Q: The target is a bacterial Lin0512 family protein: MKQVMFVELGMGVDLHGQDVTKAAVRAVRNAIERNSMPGMRALVDGDTSRMQVRVHLAVPADADQLDVEAVRAVFPYGQVSVQVGPGGMLAPSGIFLADKNDRNEMIYVVNAAIEVGV

The starting antibody Fv is: VH: EVQLVESGGGLVQPGGSLRLSCAASGFKFSVSAMNWVRQAPGKGLEWVGEINTRYKKYTTHYAESVKGRFTISRDDSKNSLYLQMNSLKTEDTAVYYCARLNRYRILDPEVDQKLYPWGQGTTVTVSS VL: DIVMTQTPLSLSVTPGQPASISCKSSQSLEDGFGEIFLNWVLQKPGQSPQRLIYEVSNRLSGVPDRFSGSGSGTDFTLKISRVEAEDVGVYYCMQFNDLLTFGQGTKLEIK

Predicted starting complex, target first:
């Protein structure tokens, strides 16, 4: 990526079931749904395949269980790179819900930082 | 423990068919793109093909040397990868391995280092 | 498809001496993000292939620090600072920035 034009930040959670992929997808959607990127279309001359998106995920657990393709699928255009590192939070929920497929009483909190540019 | 175990190899005549299996354990198979790699006796490693995950609609790609003769499939509920080999030729004689590959970065080296064993392979011999 | 070319294809080294293996790709492996999915693999005699280096320069756990990888763009190198008897085998570079391809292999032998 030669030029970062936008940095978008998001947070996603999975309250029960400890699903790192759901939390990550929610983090990425949270980041992109609150922003407009005026000028990106002009910068790529209307060819959105030239848009570059770098997704930084900070996950609290189960990085090896993360479905990276589900994260990429949030972005319908451009080239998408995903990096996964430690971070986020395991937060106590105070309850175990077997019918929500809980494995423990922790909430998964995932952070996303998204660089958009050329 | 992360394991990939290949099976189904054997002796087959040219023109015959054979189906290989790869059983995966110790990692989340359903989120992994999977590959077949082979090695002919005394030769180097050669890629055979890949199959993507559900989010990529299980798209497949094949080496030119096997295209139209080999079919890769997977069953995520059984953690299993398959290679259906038809119209076999003597040049298909090889040890066949399955492999998992990540096209993303994991910045925790403890997680990344443990994910990708090579199995012992399964031997296919095609002879007339 | 990205063609990987290794040199030399065969290497005979006196124990304790350095060795260097070159791997050149037919096009840049940098994907516009600077990500390079290039690994080095060793196949010891009679064994299955095993990974040594991932993402150009990162050693897997248990790989001695006499092994080092470097490179960018189209040119990549595996170096062994002091060759030992257990280093005998065939070394492959492999890339999967696109469809997986391997170099031809470099056979390392002890003189």
């Amino acid at each position: 990526m030669k030029q970062v034009m936008f940095v978008e930040l998001g947070m996603g959670v999975d309250l029960h079931g400890q699903d790192v992929t759901k939390a990550a997808v929610r983090a990425v959607r949270n980041a992109i749904e609150r922003n407009s990127m005026p000028g990106m279309r002009a910068l790529v001359d209307g060819d959105t395949s030239r848009m570059q998106v770098r997704v930084h995920l900070a996950v609290p657990a189960d990085a090896d269980q993360l479905d990276v393709e589900a994260v990429r699928a949030v972005f319908p255009y451009g080239q998408v790179s995903v990096q996964v590192g430690p971070g986020g939070m395991l937060a106590p929920s105070g309850i175990f819900l077997a019918d929500k497929n809980d494995r423990n009483e922790m909430i998964y909190v995932v952070n996303a930082a998204i660089e958009v540019g050329v | 423990e992360v394991q990939l175990v290949e099976s189904g190899g054997g002796l087959v005549q040219p023109g015959g068919s054979l189906r290989l299996s790869c059983a995966a354990s110790g990692f989340k198979f359903s989120v992994s793109a999977m590959n077949w790699v082979r090695q002919a006796p005394g030769k180097g490693l050669e890629w055979v093909g890949e199959i993507n995950t559900r989010y990529k609609k299980y798209t497949t790609h094949y080496a030119e040397s096997v295209k139209g003769r080999f079919t890769i499939s997977r069953d995520d509920s059984k953690n299993s990868l398959y290679l259906q080999m038809n119209s076999l030729k003597t040049e298909d004689t090889a040890v066949y391995y399955c492999a998992r590959l990540n096209r993303y970065r994991i910045l925790d080296p403890e997680v990344d280092q443990k994910l990708y064993p090579w199995g012992q392979g399964t031997t296919v011999t095609v002879s007339s | 498809d990205i063609v990987m070319t290794q040199t030399p294809l065969s290497l005979s080294v006196t124990p304790g001496q350095p060795a260097s293996i070159s791997c050149k790709s037919s096009q840049s492996l940098e994907d516009g993000f600077g990500e390079i999915f290039l690994n080095w693999v060793l196949q010891k005699p009679g064994q299955s292939p095993q990974r040594l280096i991932y993402e150009v320069s990162n050693r897997l756990s248990g790989v001695p620090d006499r092994f080092s990888g470097s490179g960018s763009g189209t040119d990549f190198t595996l170096k062994i600072s002091r060759v030992e008897a257990e280093d005998v085998g065939v070394y492959y570079c492999m890339q999967f920035n696109d469809l997986l391809t391997f170099g031809q292999g470099t056979k390392l032998e002890i003189k």

Where do they meet?

A: VH CDR3 pairs backbone to backbone with a target strand at Val82 and Val84. The VH loops also cover the largely helical stretch from Asp64 to Arg72, while VL CDR1 lies against Met1 and the strands bearing Arg54 and Ser81. All structures and effects on binding here are computed, not measured. Numbering is sequential along each chain, and residues without a VH or VL label are the target's.

Q: What does VL Gly32Phe do in CDR1?

A: The predicted effect is strongly negative. The glycine makes a backbone hydrogen bond with Met1. A bulky ring may not fit there, but this design cannot be placed reliably on the target, so the cause is uncertain.

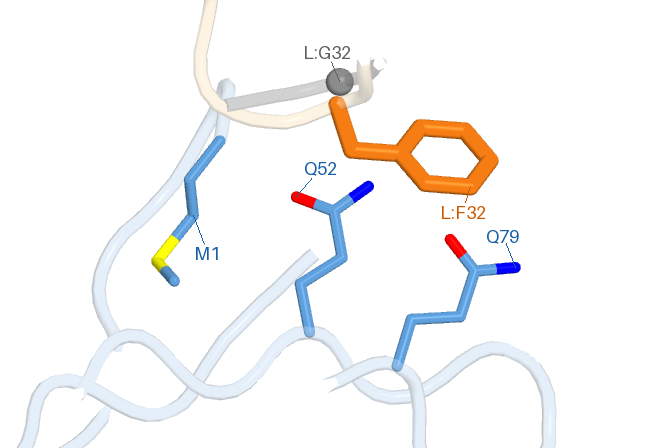
VL Gly32Phe is shown near Met1, Gln52 and Gln79, with the old residue gray, the new orange and the target's residues blue. The close-ups each come from a single predicted structure, whose polar contacts are dashed; the text counts only contacts that most of the models share.

Q: And VH Leu115Asn in CDR3?

A: It ranks far lower. Leucine rests against Asp64, and the asparagine version has no dependable binding geometry. The nonpolar side chain may help hold the loop in shape.

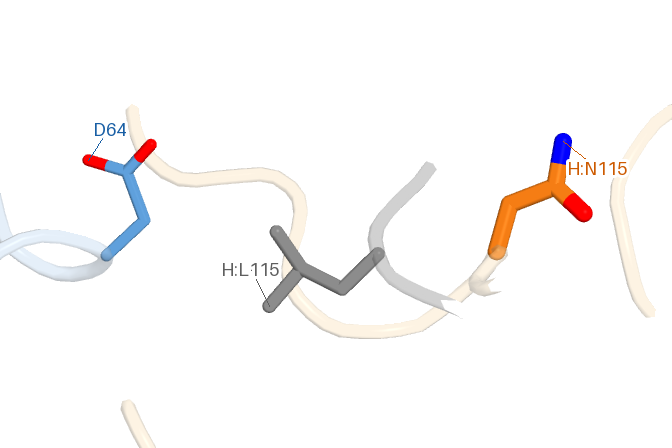
VH Leu115Asn is overlaid on the earlier design's pose beside Asp64.

Q: How does VH Asp112His fare in that loop?

A: Computed binding goes up, and this becomes the template for further edits. Neither residue steadily touches the target, but VH Val111 now meets Ala63 and VH Lys114 meets Asp64. Removing a negative charge may let the loop settle nearer that acidic residue.

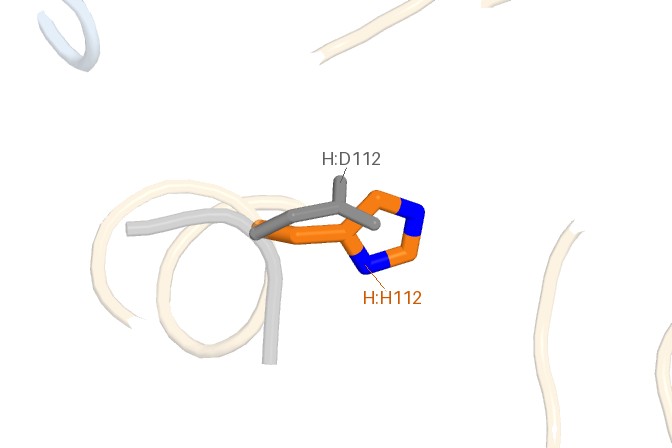
VH Asp112His has no target residue close enough to draw.

Q: What about VH Phe29Leu/VL Glu35Asp, one in each CDR1?

A: The pair ranks higher and is carried forward. VH position 29 has no stable target contact either way. The shorter VL aspartate keeps the hydrogen bond to Ser81 and adds a salt bridge to Arg54. Elsewhere, the VH Gly26 backbone gains a hydrogen bond to Gln65, while VH contacts with Asp67, Glu69 and Val84 thin out. The salt bridge is a plausible contributor, but neither edit is tested alone.

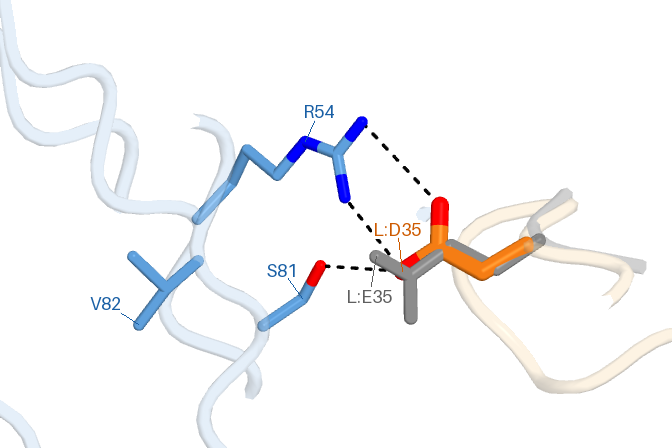
VL Glu35Asp appears with Arg54, Ser81 and Val82.

Q: What happens with VL Gly32Asn?

A: The ranking hardly moves, so the template stays. Asparagine retains the Met1 backbone bond, touches Gln52 and hydrogen-bonds to Gln79. These polar contacts may only repay the cost of displacing water.

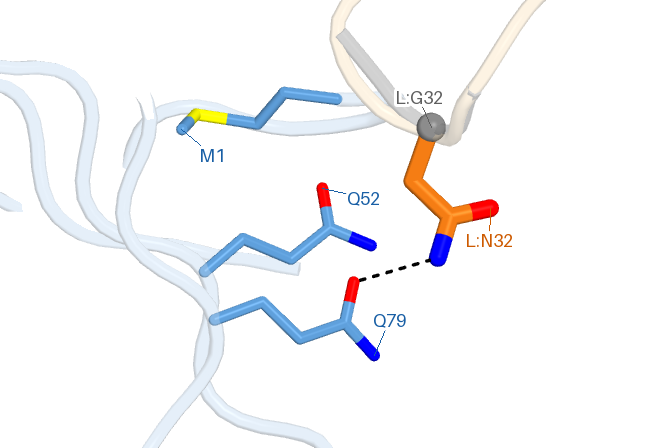
VL Gly32Asn is drawn with Met1, Gln52 and Gln79.

Q: And VH Tyr116Ser in CDR3?

A: It is computed to be favorable and joins the template. Neither side chain has a lasting target contact, so the contacts do not explain the gain. An effect on loop shape is possible.

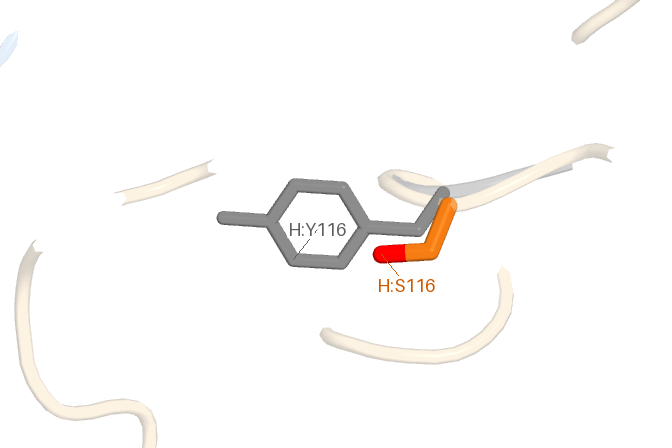
VH Tyr116Ser is shown with no target residue in drawing range.

Q: How does VH Leu107Trp, also in CDR3, compare?

A: Computed binding goes down sharply. Leucine lies against Gln83 and Gly85, with its backbone bonded to Val84. Tryptophan touches Gly85 and Pro86 and loses that bond, suggesting that its bulk disturbs the strand pairing.

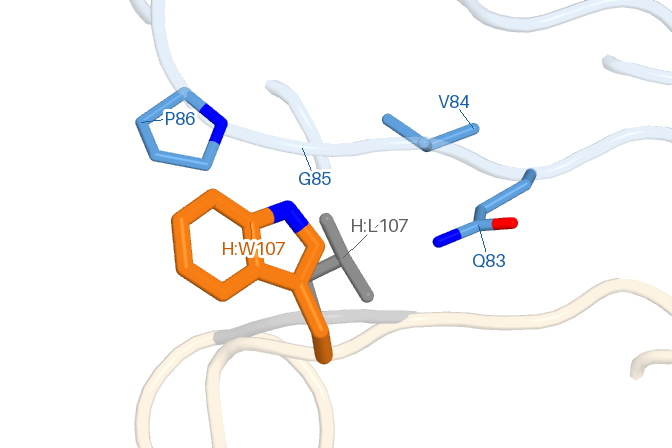
VH Leu107Trp appears beside Gln83, Val84, Gly85 and Pro86.

Q: What about nearby VH Tyr104Trp?

A: The predicted effect is neutral, and tyrosine stays. Both rings cover Val68, Val82 and Val84, a hydrophobic patch that seems to accept either aromatic.

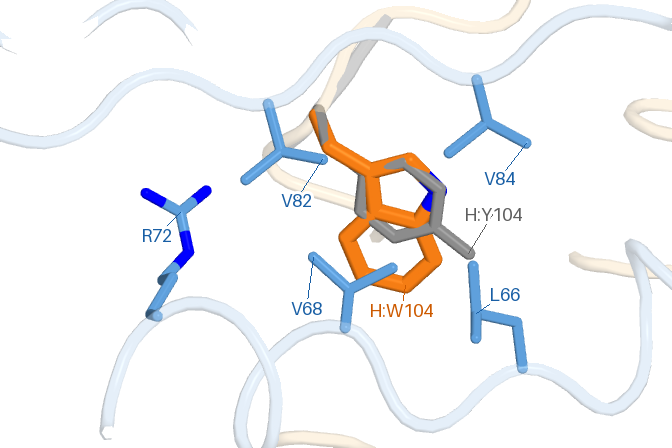
VH Tyr104Trp is shown with Val68, Val82 and Val84.

Q: What comes of VH Leu107Pro/Lys114Gly?

A: This design ranks far lower. Its placement is too uncertain to give contacts. Proline lacks an amide hydrogen and could disrupt pairing with Val84, while glycine removes the side chain that touches Asp64. Either or both could be responsible.

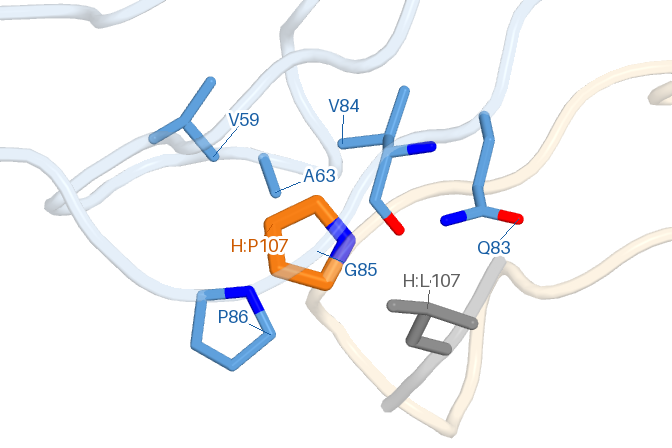
VH Leu107Pro is overlaid on the earlier design's pose near Gln83, Val84 and Gly85.

Q: And VH Leu107Tyr?

A: It is computed to be highly unfavorable. Tyrosine keeps leucine's contacts, including the Val84 bond, and adds a hydrogen bond to Gln83. Farther off, VL Asp35 loses its salt bridge to Arg54, which gains a backbone hydrogen bond with VL Phe33. That bond also appears with tryptophan at VH 107, so large rings here may shift how the antibody sits.

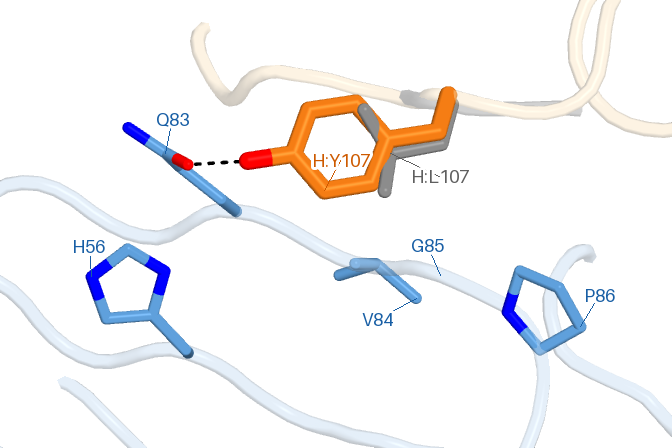
VH Leu107Tyr is drawn with His56 and Gln83 through Pro86.

Q: How about the combination VH Leu107Tyr/Leu115Ser?

A: The predicted effect is again strongly negative. Tyrosine makes the same contacts as before, serine still touches Asp64, and VH Arg105 no longer crowds the like-charged Arg54. These contacts do not explain the drop, though tyrosine alone already carries a large penalty.

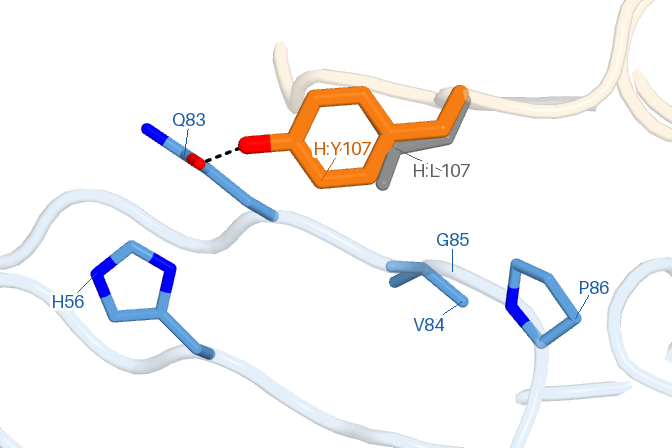
VH Leu107Tyr, from the paired edit, appears with His56 and Gln83 through Pro86.

Q: What does VH Val31Pro/VL Gly32Asn do in the CDR1 loops?

A: Computed binding is about the same, and neither edit is kept. Proline adds Gln65 to valine's contact with Asp67, and asparagine again reaches Gln52 and Gln79. VH Thr53 and VH Lys56 pick up Asp67 and Glu69, respectively, but VH Gly26 loses its bond to Gln65. More contacts need not mean a higher rank.

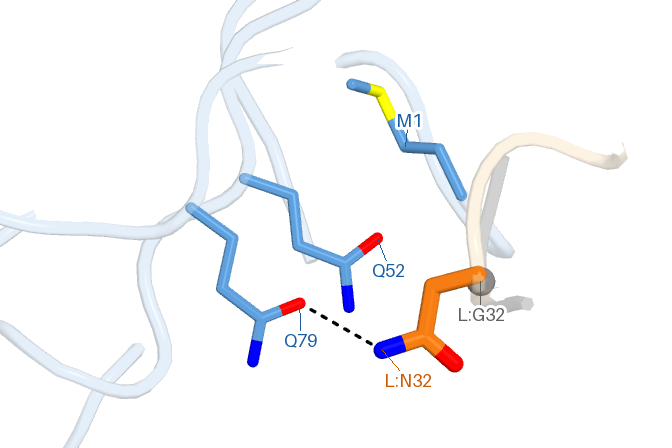
VL Gly32Asn, from the paired edit, is shown beside Met1, Gln52 and Gln79.

Q: And VH Tyr55Arg/Arg103Gln, in CDR2 and CDR3?

A: It ranks level with the template, which stays. The new arginine keeps tyrosine's contacts with Glu69 and Ala70, loses Ala73 and forms a salt bridge with Asp67. Glutamine preserves the hydrogen bond to Arg72, as suits a contact made through the backbone.

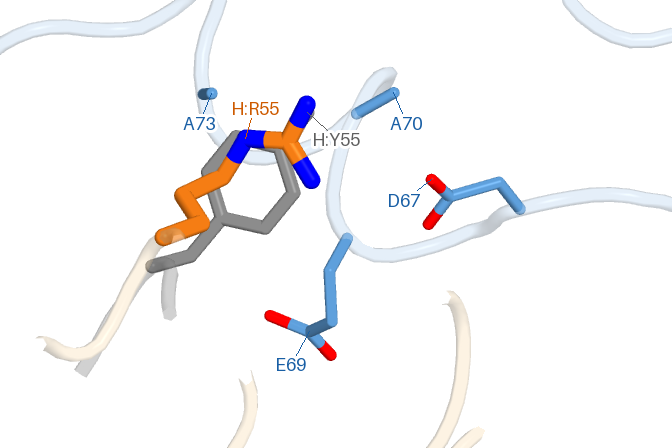
VH Tyr55Arg appears with Asp67, Glu69, Ala70 and Ala73.

Q: What is the effect of VH Lys57Gly in CDR2?

A: Predicted binding is essentially unchanged, so lysine remains. Neither residue engages the target steadily.

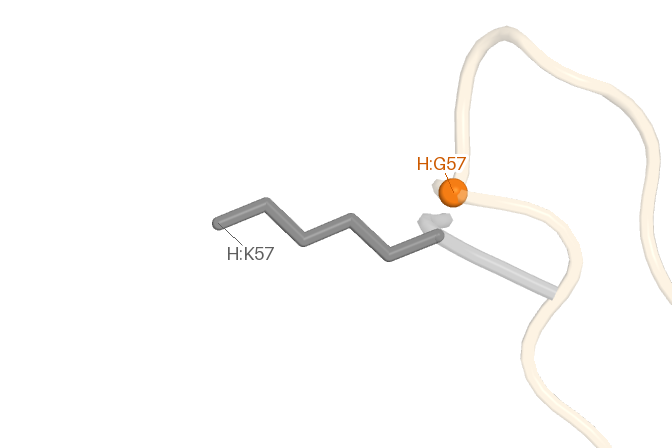
VH Lys57Gly has no target residue near enough to show.

Q: How does VL Phe33Leu in CDR1 fare?

A: It ranks about the same and is not adopted. Phenylalanine spreads across Met1, Gln52 to Arg54, and Gln79 to Ser81, whereas leucine reaches only Gln52, Gln79 and Ser81. The VL Asp35 salt bridge also goes. VH Arg105 may compensate by no longer crowding Arg54 and by hydrogen-bonding to Gln83.

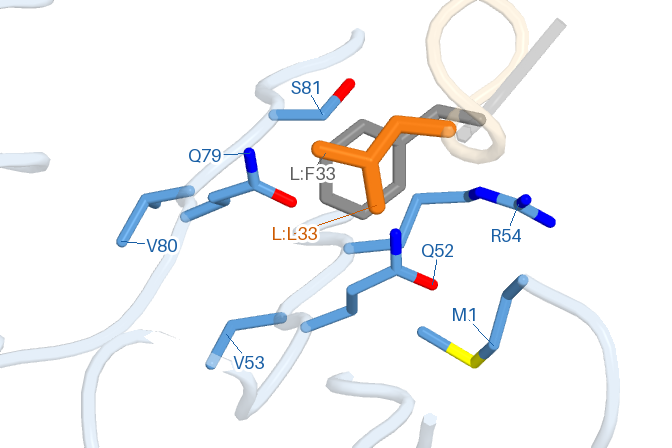
VL Phe33Leu is drawn with Met1, Gln52 to Arg54, and Gln79 to Ser81.

Q: And VH Tyr55His?

A: The computed effect is negligible, leaving the template as it is. The smaller ring keeps Glu69 and Ala70 but loses Ala73, which suggests that this contact contributes little.

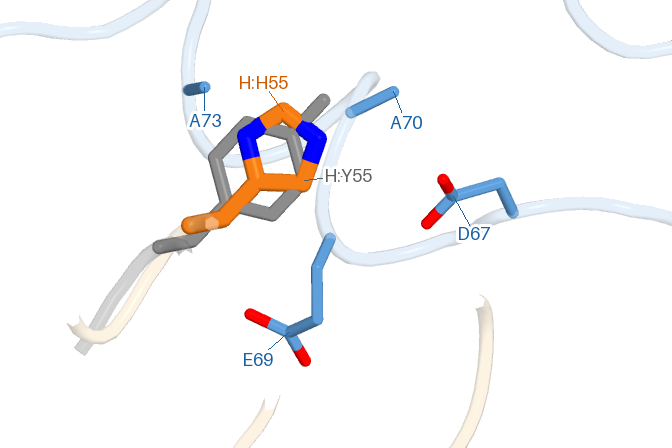
VH Tyr55His is shown beside Asp67, Glu69, Ala70 and Ala73.

Q: What about VH Arg105Ile/Val111Tyr in CDR3?

A: Computed binding goes down, and the pair is dropped. Isoleucine keeps the backbone bonds to Val82 and Val84 and the Gln83 contact, while removing a positive charge near Arg54. VH Leu107 also gains packing against Val84. Tyrosine, however, touches Ala63 without valine's contact to Asp64. That loss may matter, but the two edits cannot be separated.

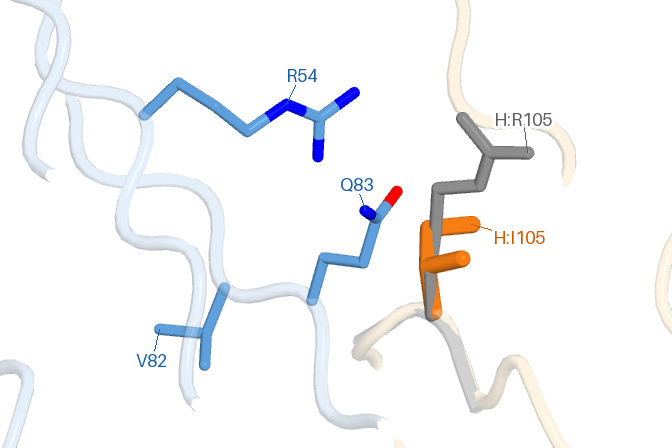
VH Arg105Ile appears with Arg54, Val82 and Gln83.

Q: Which design is best overall?

A: The template carrying VH Phe29Leu/Asp112His/Tyr116Ser and VL Glu35Asp, which ranks far higher than the start: VH: EVQLVESGGGLVQPGGSLRLSCAASGFKLSVSAMNWVRQAPGKGLEWVGEINTRYKKYTTHYAESVKGRFTISRDDSKNSLYLQMNSLKTEDTAVYYCARLNRYRILDPEVHQKLSPWGQGTTVTVSS VL: DIVMTQTPLSLSVTPGQPASISCKSSQSLEDGFGDIFLNWVLQKPGQSPQRLIYEVSNRLSGVPDRFSGSGSGTDFTLKISRVEAEDVGVYYCMQFNDLLTFGQGTKLEIK

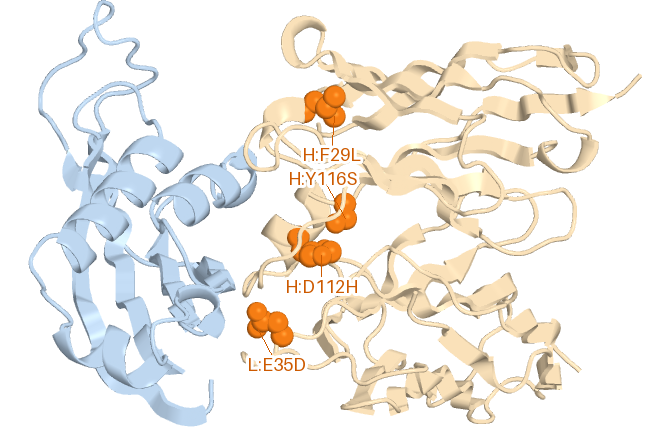
The final complex has the target pale blue, the binder pale orange and the side chains that differ from the start as orange spheres.

Q: What does this target want from a binder?

A: The predictions favor a CDR3 whose backbone pairs with Val82 and Val84 through VH 105 and 107, with leucine at VH 107 and an aromatic at VH 104 over the valine patch. Around Ala63 and Asp64, they favor VH Val111, VH Lys114 and VH Leu115, with histidine rather than aspartate at VH 112 and serine rather than tyrosine at VH 116. On the other side, the best design has a hydrophobic residue at VL 33 and an aspartate at VL 35 facing Arg54 and Ser81. VH 55 and 57 appear tolerant.

The predictions argue against large rings at VH 107, and possibly proline there, as well as phenylalanine at VL 32, asparagine at VH 115 and the pair VH Arg105Ile/Val111Tyr. Extra polar contacts often leave the ranking unchanged, while CDR3 residues with no steady target contact can raise it.